The target is a phage baseplate plug family protein from Methylobacteriaceae, possibly a single domain of it.

Target sequence: MSVYTIALSGRPERFQVMLHSITYTFRLIYCDTDQGGWMLDIGDPQGTPILCGIPLLPGQNLIGQHQHLDIGGEGAGLYCKTVSGEPPNAFNLSDATLIFVEGGTDAAIG

Starting minibinder: MRESDVLYVNQRGERLTFDELRELGLSDEEIEAAIRLVIENGFDRYILLFRDPDGNDQVVSIAKKED

The predicted pose of the binder on its target:
Amino acid sequence: MSVYTIALSGRPERFQVMLHSITYTFRLIYCDTDQGGWMLDIGDPQGTPILCGIPLLPGQNLIGQHQHLDIGGEGAGLYCKTVSGEPPNAFNLSDATLIFVEGGTDAAIG
Amino acid sequence: MRESDVLYVNQRGERLTFDELRELGLSDEEIEAAIRLVIENGFDRYILLFRDPDGNDQVVSIAKKED
């Protein structure tokens, strides 16, 4: 089992990351609405949406209810960790990190 | 695609060189593919997650240098 800590820039951004031998496009956007907040969109290498509108809620496996999509391989987890333990607001995303937990014995060596 | 067009930064914010990435166990092909993706696709960065030869989990970000 591997655990990777991915720092965030603190701004809306779009980056690619290889999770268990598969490259994904991650996009972080802030939705400035009453029920908004920081959202994560995950797409394929070409940017085609796979799972969008994931709220950055600390302490939850962000992809746990979507395991049928096999994001990051079987048994993988994606988490948000913040200093406060609360979801990041518009001004403190830089205090948050994404944590990818590779679950299987077949962790990709990139 | 040239390595001189990108930066490499580890999870502690430290800048790395191409040779340091190789010492961490990345192949030339892996590094060059990541550079190509950053340069050609216009992403802010490309992130490599891997286990080094000592068994430590590593995170390296590759980003395009600004002009």
């Amino acid at each position: 089992m591997s655990v990777y800590t991915i720092a965030l820039s603190g701004r809306p951004e779009r980056f690619q990351v290889m999770l268990h031998s598969i490259t994904y496009t991650f996009r972080l956007i802030y939705c400035d609405t009453d029920q908004g907040g920081w959202m994560l969109d995950i797409g394929d290498p070409q940017g085609t949406p796979i799972l969008c509108g994931i709220p950055l809620l600390p302490g939850q496996n962000l992809i746990g209810q979507h395991q049928h999509l096999d994001i990051g391989g079987e048994g993988a987890g994606l988490y948000c960790k913040t200093v406060s333990g609360e979801p990041p607001n518009a001004f403190n995303l830089s205090d948050a990190t994404l944590i990818f937990v590779e679950g299987g014995t077949d962790a990709a060596i990139g | 695609m040239r390595e001189s067009d990108v930066l490499y930064v580890n999870q502690r914010g430290e800048r790395l060189t191409f040779d340091e990435l190789r010492e961490l166990g990345l192949s030339d092909e892996e590094i060059e593919a990541a550079i190509r993706l950053v340069i050609e696709n216009g992403f802010d960065r490309y992130i490599l997650l891997f286990r080094d030869p000592d068994g430590n989990d590593q995170v390296v970000s590759i980003a395009k240098k600004e002009d």

However plausible they seem, all structures and binding effects described here are computed predictions, not measurements.

## Candidate 1: D57P and D67N

The starting design is our first reference. On the binder's third strand, D57 hydrogen-bonds to target S2 and the backbone of V3, and rests against S2 and Y4. D67, at the binder's tail, has no lasting contact. Would you regret ordering D57P with D67N?

Not really; predicted binding is about unchanged, so the reference stays. P57 keeps only the Y4 contact and N67 remains uninvolved, suggesting that the aspartate's hydrogen bonds are dispensable.

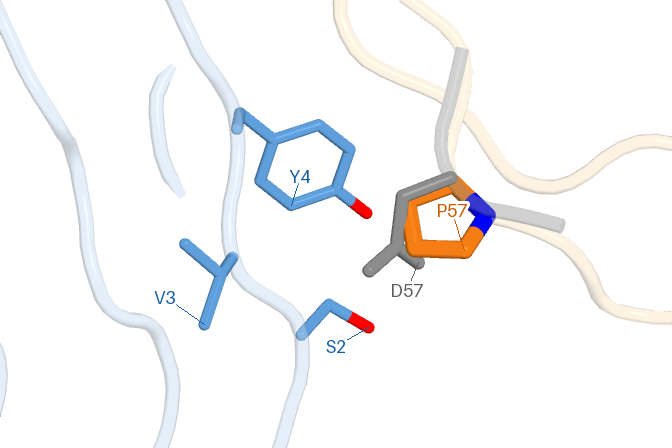
D57P beside target S2, V3 and Y4, with the old side chain gray, the new one orange and target residues blue. Each close-up shows one of several predicted models, with close polar atoms joined by dashes; some don't hold up in repeat predictions, and the text doesn't count them.

## Candidate 2: L37M, G42K and R45E

Binder L37, on the second helix, grazes target Q16, and G42 in the following loop grazes R14. Binder R45 forms a salt bridge with target E13, lies against F15 and hydrogen-bonds to the backbones of A7 and Q16. Is the L37M, G42K, R45E variant a poorer binder than the reference?

Yes, it is predicted to be far poorer, and is dropped. The model cannot place it reliably on the target. Repulsion between E45 and target E13 is a plausible cause, though the other substitutions may contribute.

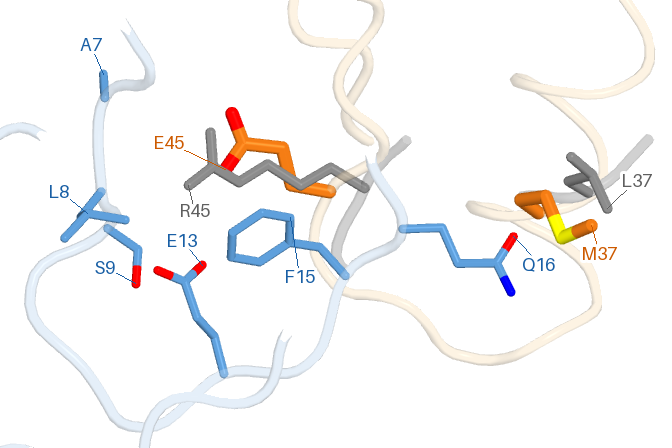
R45E and L37M with target A7, E13, F15 and Q16.

## Candidate 3: F50S

F50, on the binder's second strand, only brushes target Y4. Does F50S leave binding better or worse?

Worse, by prediction, so F50 stays. Serine brushes Y4 too, and the contacts do not explain the loss. Perhaps the large hydrophobic ring supports the binder's own fold.

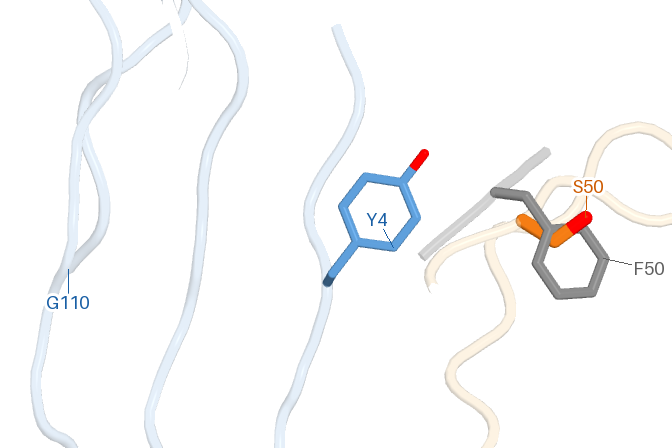
F50S with target Y4 and G110.

## Candidate 4: R51K and D57P

Binder R51, on the second strand, hydrogen-bonds to target S2 and the backbone of M1, while D57 touches S2, V3 and Y4. Is R51K with D57P an order you would regret?

Not especially; modelled binding holds about level, and the reference stands. K51 keeps the bond to S2, and P57 again touches only Y4. The target's N-terminus seems to tolerate losing a few hydrogen bonds.

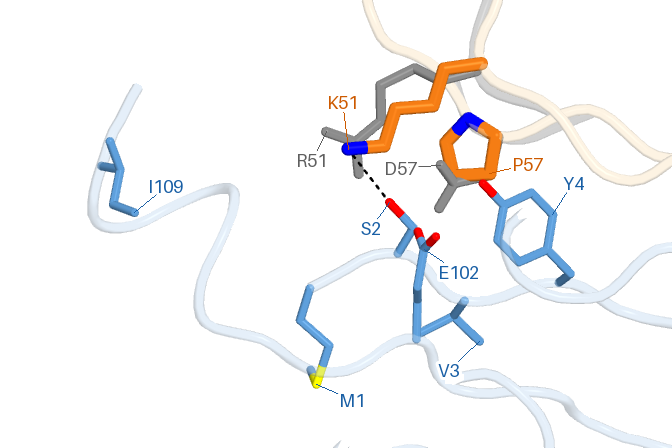
D57P and R51K near target M1, S2, V3 and Y4.

## Candidate 5: I47L

On the binder's second strand, I47 nestles against target F15 and V17 and makes backbone hydrogen bonds with Q16 and M18. Does I47L make a poorer binder?

No, the prediction is an equivalent one, and I47 is retained. Leucine keeps F15 and V17 and reaches target I6, but loses the backbone bond to M18, while binder L49 loses touch with I6. An aliphatic side chain of equal size apparently serves this hydrophobic patch about as well.

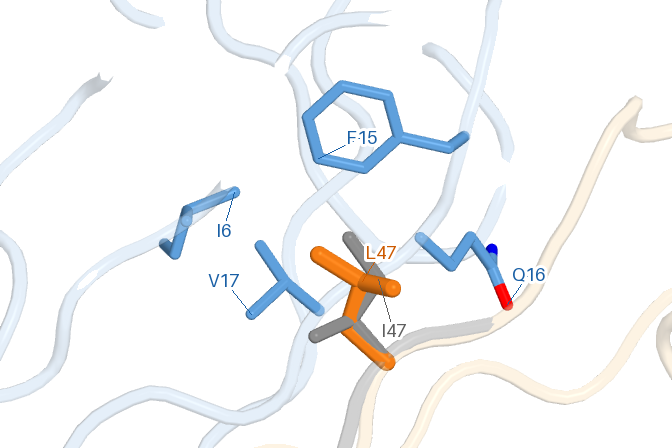
I47L among target I6, F15, Q16 and V17.

## Candidate 6: A33Y and L49A

A33, on the binder's second helix, has no stable contact. L49, on its second strand, presses against target Y4, I6, V17 and F100. Do A33Y and L49A leave binding better or worse?

Far better, in the prediction, and this becomes the reference. Y33 hydrogen-bonds to target Q16. A49 keeps Y4 and gains a backbone bond with M18. Binder L37 and L48 now meet target Q16 and M18 respectively, although R45 loses F15 and D57 loses V3.

The smaller alanine may let the binder's strand settle against the target's while tyrosine adds a polar contact, but neither substitution is tested alone.

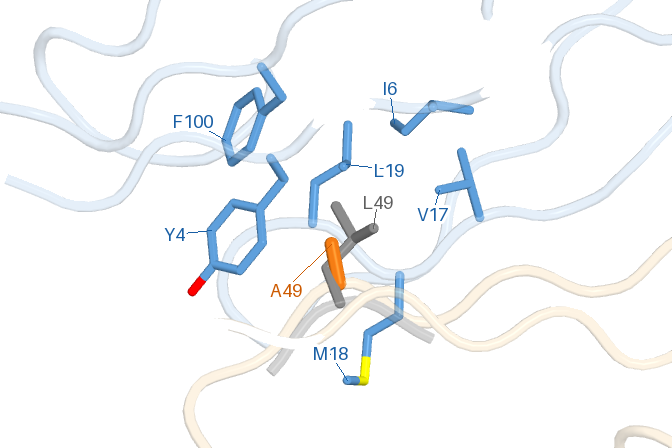
L49A with target Y4, I6, V17, M18 and F100.

## Candidate 7: Y46H

Y46, on the binder's second strand, lies against target Q16 and T23 and hydrogen-bonds to T23. Would ordering Y46H be a cause for regret?

Probably; predicted binding falls sharply, so tyrosine stays. H46 touches and hydrogen-bonds to Q16 but loses T23, and binder Y33 loses its own bond to Q16. Histidine is likely too short to span both target residues.

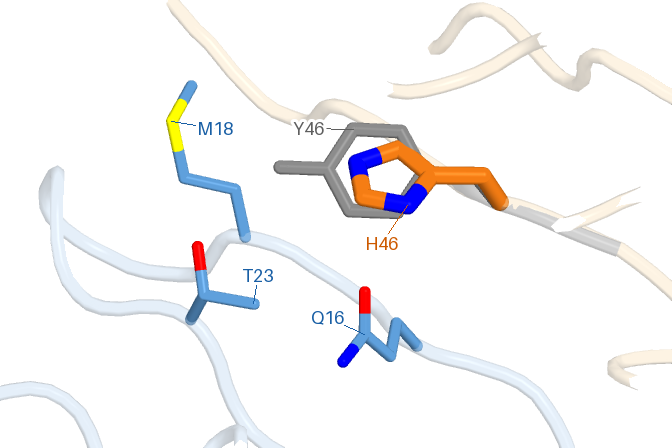
Y46H beside target Q16, M18 and T23.

## Candidate 8: I47V

In the current reference, binder I47 touches target I6, F15 and V17, with backbone bonds to Q16 and M18. Is the I47V variant a poorer binder?

No, it is computed to be about equivalent and is not adopted here. Valine preserves all those contacts, and binder R45 regains F15. Branched like isoleucine and well suited to a strand, it seems large enough for the patch.

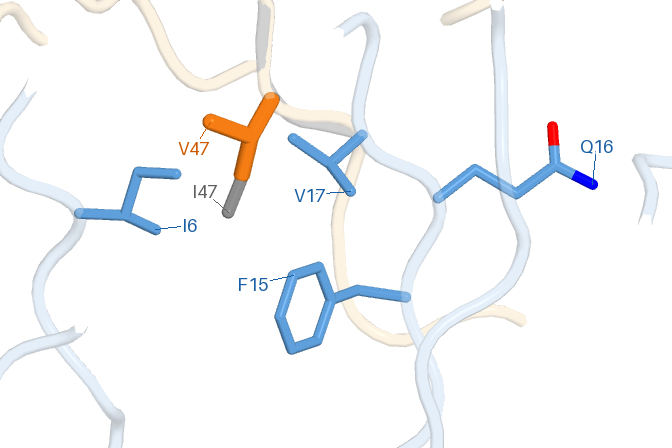
I47V with target I6, F15, Q16 and V17.

## Candidate 9: I47F

Binder I47 still sits among target I6, F15 and V17. Would I47F leave binding better or worse?

Much worse, according to the model, and the reference is kept. No trustworthy bound arrangement emerges. Since leucine and valine are tolerated, the rigid ring is probably too bulky for the space beside the paired strands.

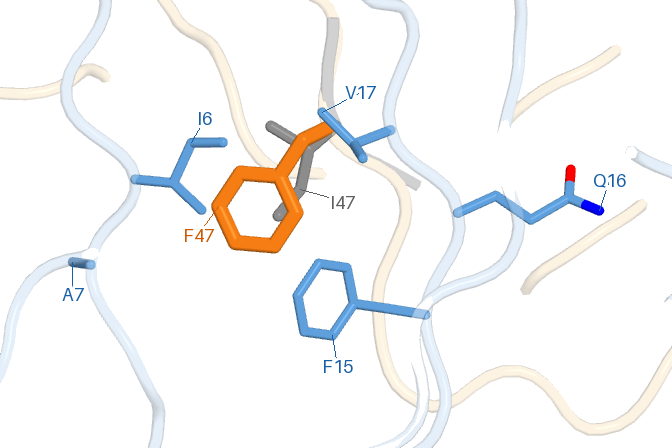
I47F near target I6, A7, F15, Q16 and V17.

## Candidate 10: N41R, I47V and L48F

N41, on the binder's second helix, skims target R14. Binder I47 occupies the hydrophobic patch, and its neighbor L48 leans on target M18. Would you regret ordering N41R, I47V and L48F together?

No, predicted binding improves, and all three enter the reference. R41 lightly touches target R14, Q16 and P45, V47 keeps isoleucine's contacts, and F48 stays on M18. Binder Y46 also reaches M18, and R45 regains F15.

I47V alone made little difference, so the gain probably involves one or both of the others. Aromatic rings suit methionine's flexible, sulfur-containing side chain, which may help.

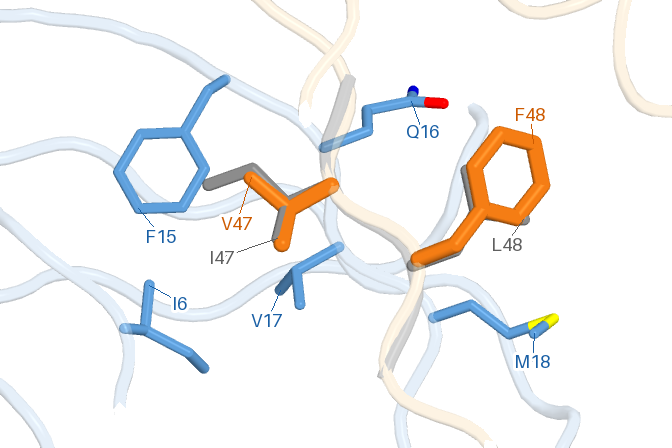
I47V and L48F with target I6, F15, Q16, V17 and M18.

## Candidate 11: D44S and D57N

Binder D44, in the loop, hydrogen-bonds to the backbone of target R14 but sits against the like-charged E13. Binder D57 touches target S2 and Y4, hydrogen-bonding to S2. Do D44S and D57N make a poorer binder?

No, expected binding is similar, and neither is carried forward. S44 keeps the R14 bonds and adds one to E13, while N57 keeps its neighbors but loses the S2 bond. Either the like charges cost little or the two effects cancel.

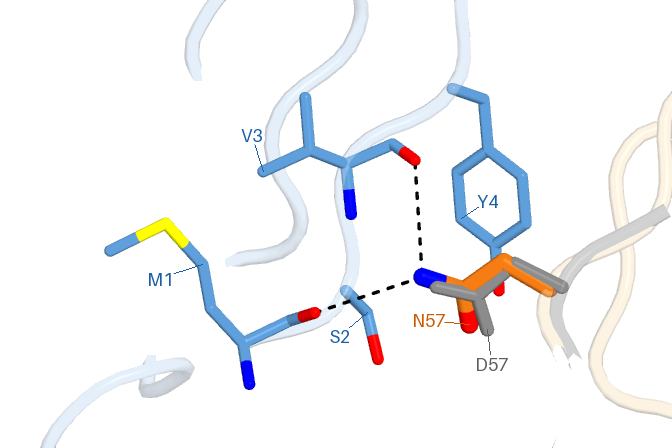
D57N beside target M1, S2, V3 and Y4.

## Candidate 12: Y33L, V59L and E66W

Binder Y33 hydrogen-bonds to target Q16, V59 on the third strand rests on Y4, and E66 in the tail grazes R11. Do Y33L, V59L and E66W leave binding better or worse?

Far worse, as modelled, so the set is discarded. L33 and W66 make no lasting contact, and binder L37 loses Q16. L59 does add target I6, and binder Q11 bonds to the backbone of target T5. Losing the helix's hold on Q16 may outweigh these gains, but the blame cannot be assigned to one substitution.

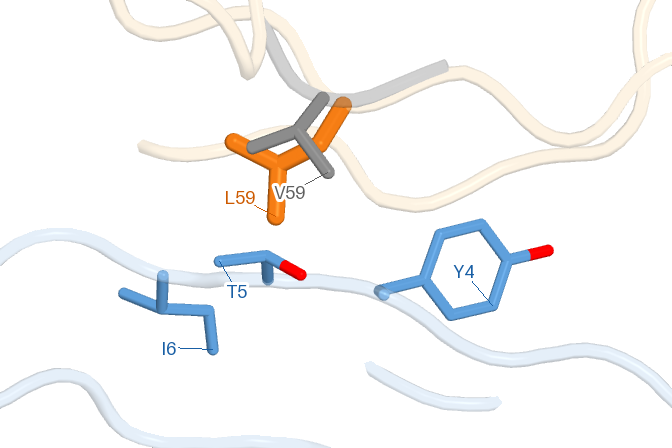
V59L with target Y4, T5 and I6.

## Candidate 13: V47E, F50T and D57E

Binder V47 touches target I6, F15 and V17, F50 now lies against M18, and D57 engages S2 and Y4. Is the V47E, F50T, D57E variant one you would regret ordering?

Very likely; predicted binding drops steeply, and the reference holds. E47 keeps its backbone bonds and V17 but loses I6 and F15. Binder T50 and Y46 both lose M18, and E57 loses the bond to S2. A charge in the hydrophobic patch is probably costly, and removing F50's ring was already unfavorable in F50S.

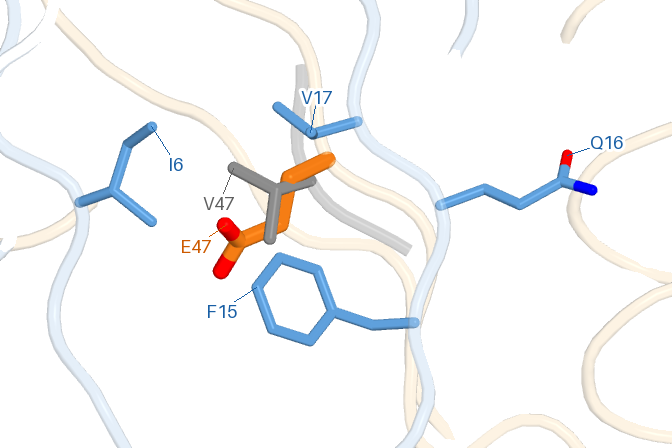
V47E among target I6, F15, Q16 and V17.

## Candidate 14: L37Q

From the binder's second helix, L37 leans on target Q16. Is the L37Q variant a poorer binder?

No, it is predicted to be comparable, and leucine remains. Q37 still meets Q16, and binder F43 gains target T25. Binder Y33 loses its bond to Q16, which suggests that this bond alone is not essential.

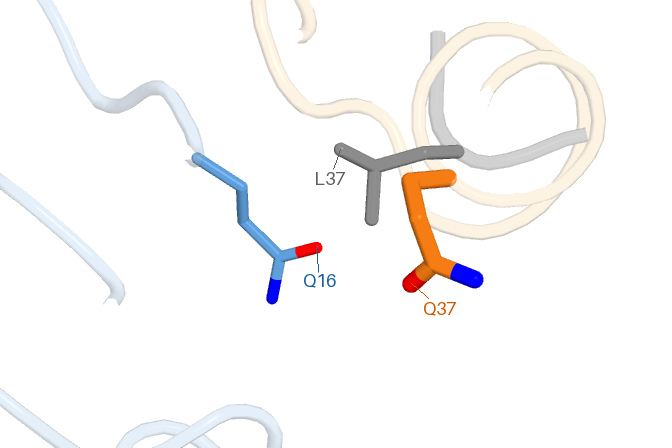
L37Q next to target Q16.

## Candidate 15: F43L and R51Q

In the binder's loop, F43 covers target R14, F15 and Q16, while binder R51 hydrogen-bonds to target S2. Do F43L and R51Q leave binding better or worse?

Considerably worse, by prediction, and both are set aside. L43 loses F15, and Q51 merely grazes S2 and Y4. Binder Y33 and L37 lose Q16, and Y46 loses M18. The ring at 43 may help seat the surrounding residues, though losing the positive charge at 51 could also matter.

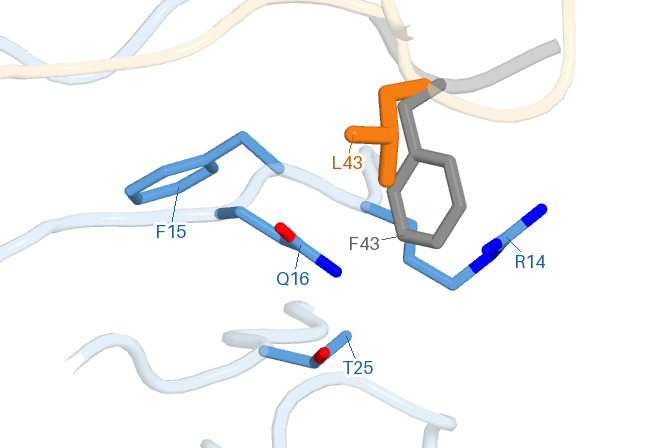
F43L with target R14, F15, Q16 and T25.

## Candidate 16: M1S

The binder's own M1 has no lasting contact with the target. Would you regret ordering M1S?

No, computed binding improves, and this becomes the reference. Serine makes no lasting contact either, so the interface offers no explanation.

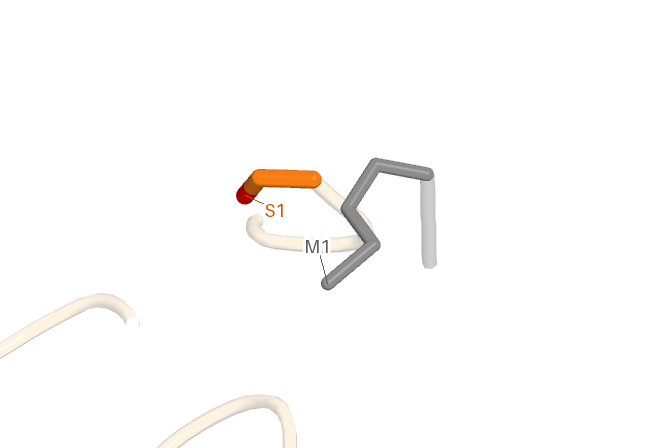
M1S on the binder, with no target residue close enough to be drawn.

## What the predictions favor

The best design carries M1S, A33Y, N41R, I47V, L48F and L49A. It is predicted to bind far better than the start, with a confidently modelled interface.

Final sequence: SRESDVLYVNQRGERLTFDELRELGLSDEEIEYAIRLVIERGFDRYVFAFRDPDGNDQVVSIAKKED

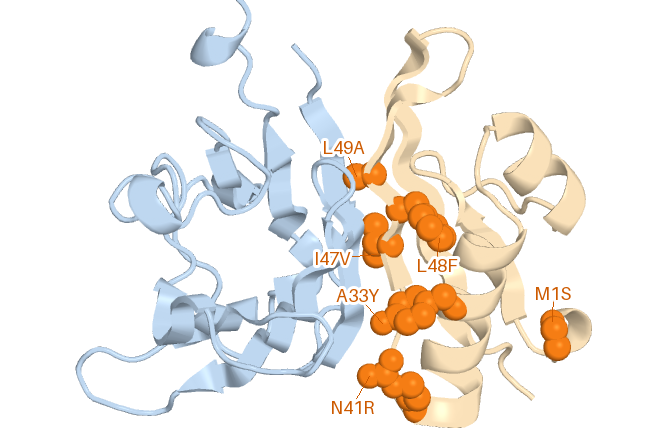
The whole final complex, with the target pale blue, the binder pale orange and side chains that differ from the start as orange spheres.

The predictions favor a binder whose residues 44 to 49 pair through their backbone with the target strand from R14 to M18. Binder position 47 suits a modest aliphatic side chain against target I6, F15 and V17. Tyrosine at 46 reaches target T23, and phenylalanines at 48 and 50 meet M18. Less certainly, because they are tested only in combination, the predictions favor phenylalanine at 43, arginine at 45 opposite target E13, and alanine at 49 together with tyrosine at 33.

Binder positions 37, 44 and 57 appear more forgiving, and 51 accepts lysine. The substitutions to avoid are phenylalanine at 47, histidine at 46 and serine at 50, and probably also a negative charge at 45 or 47.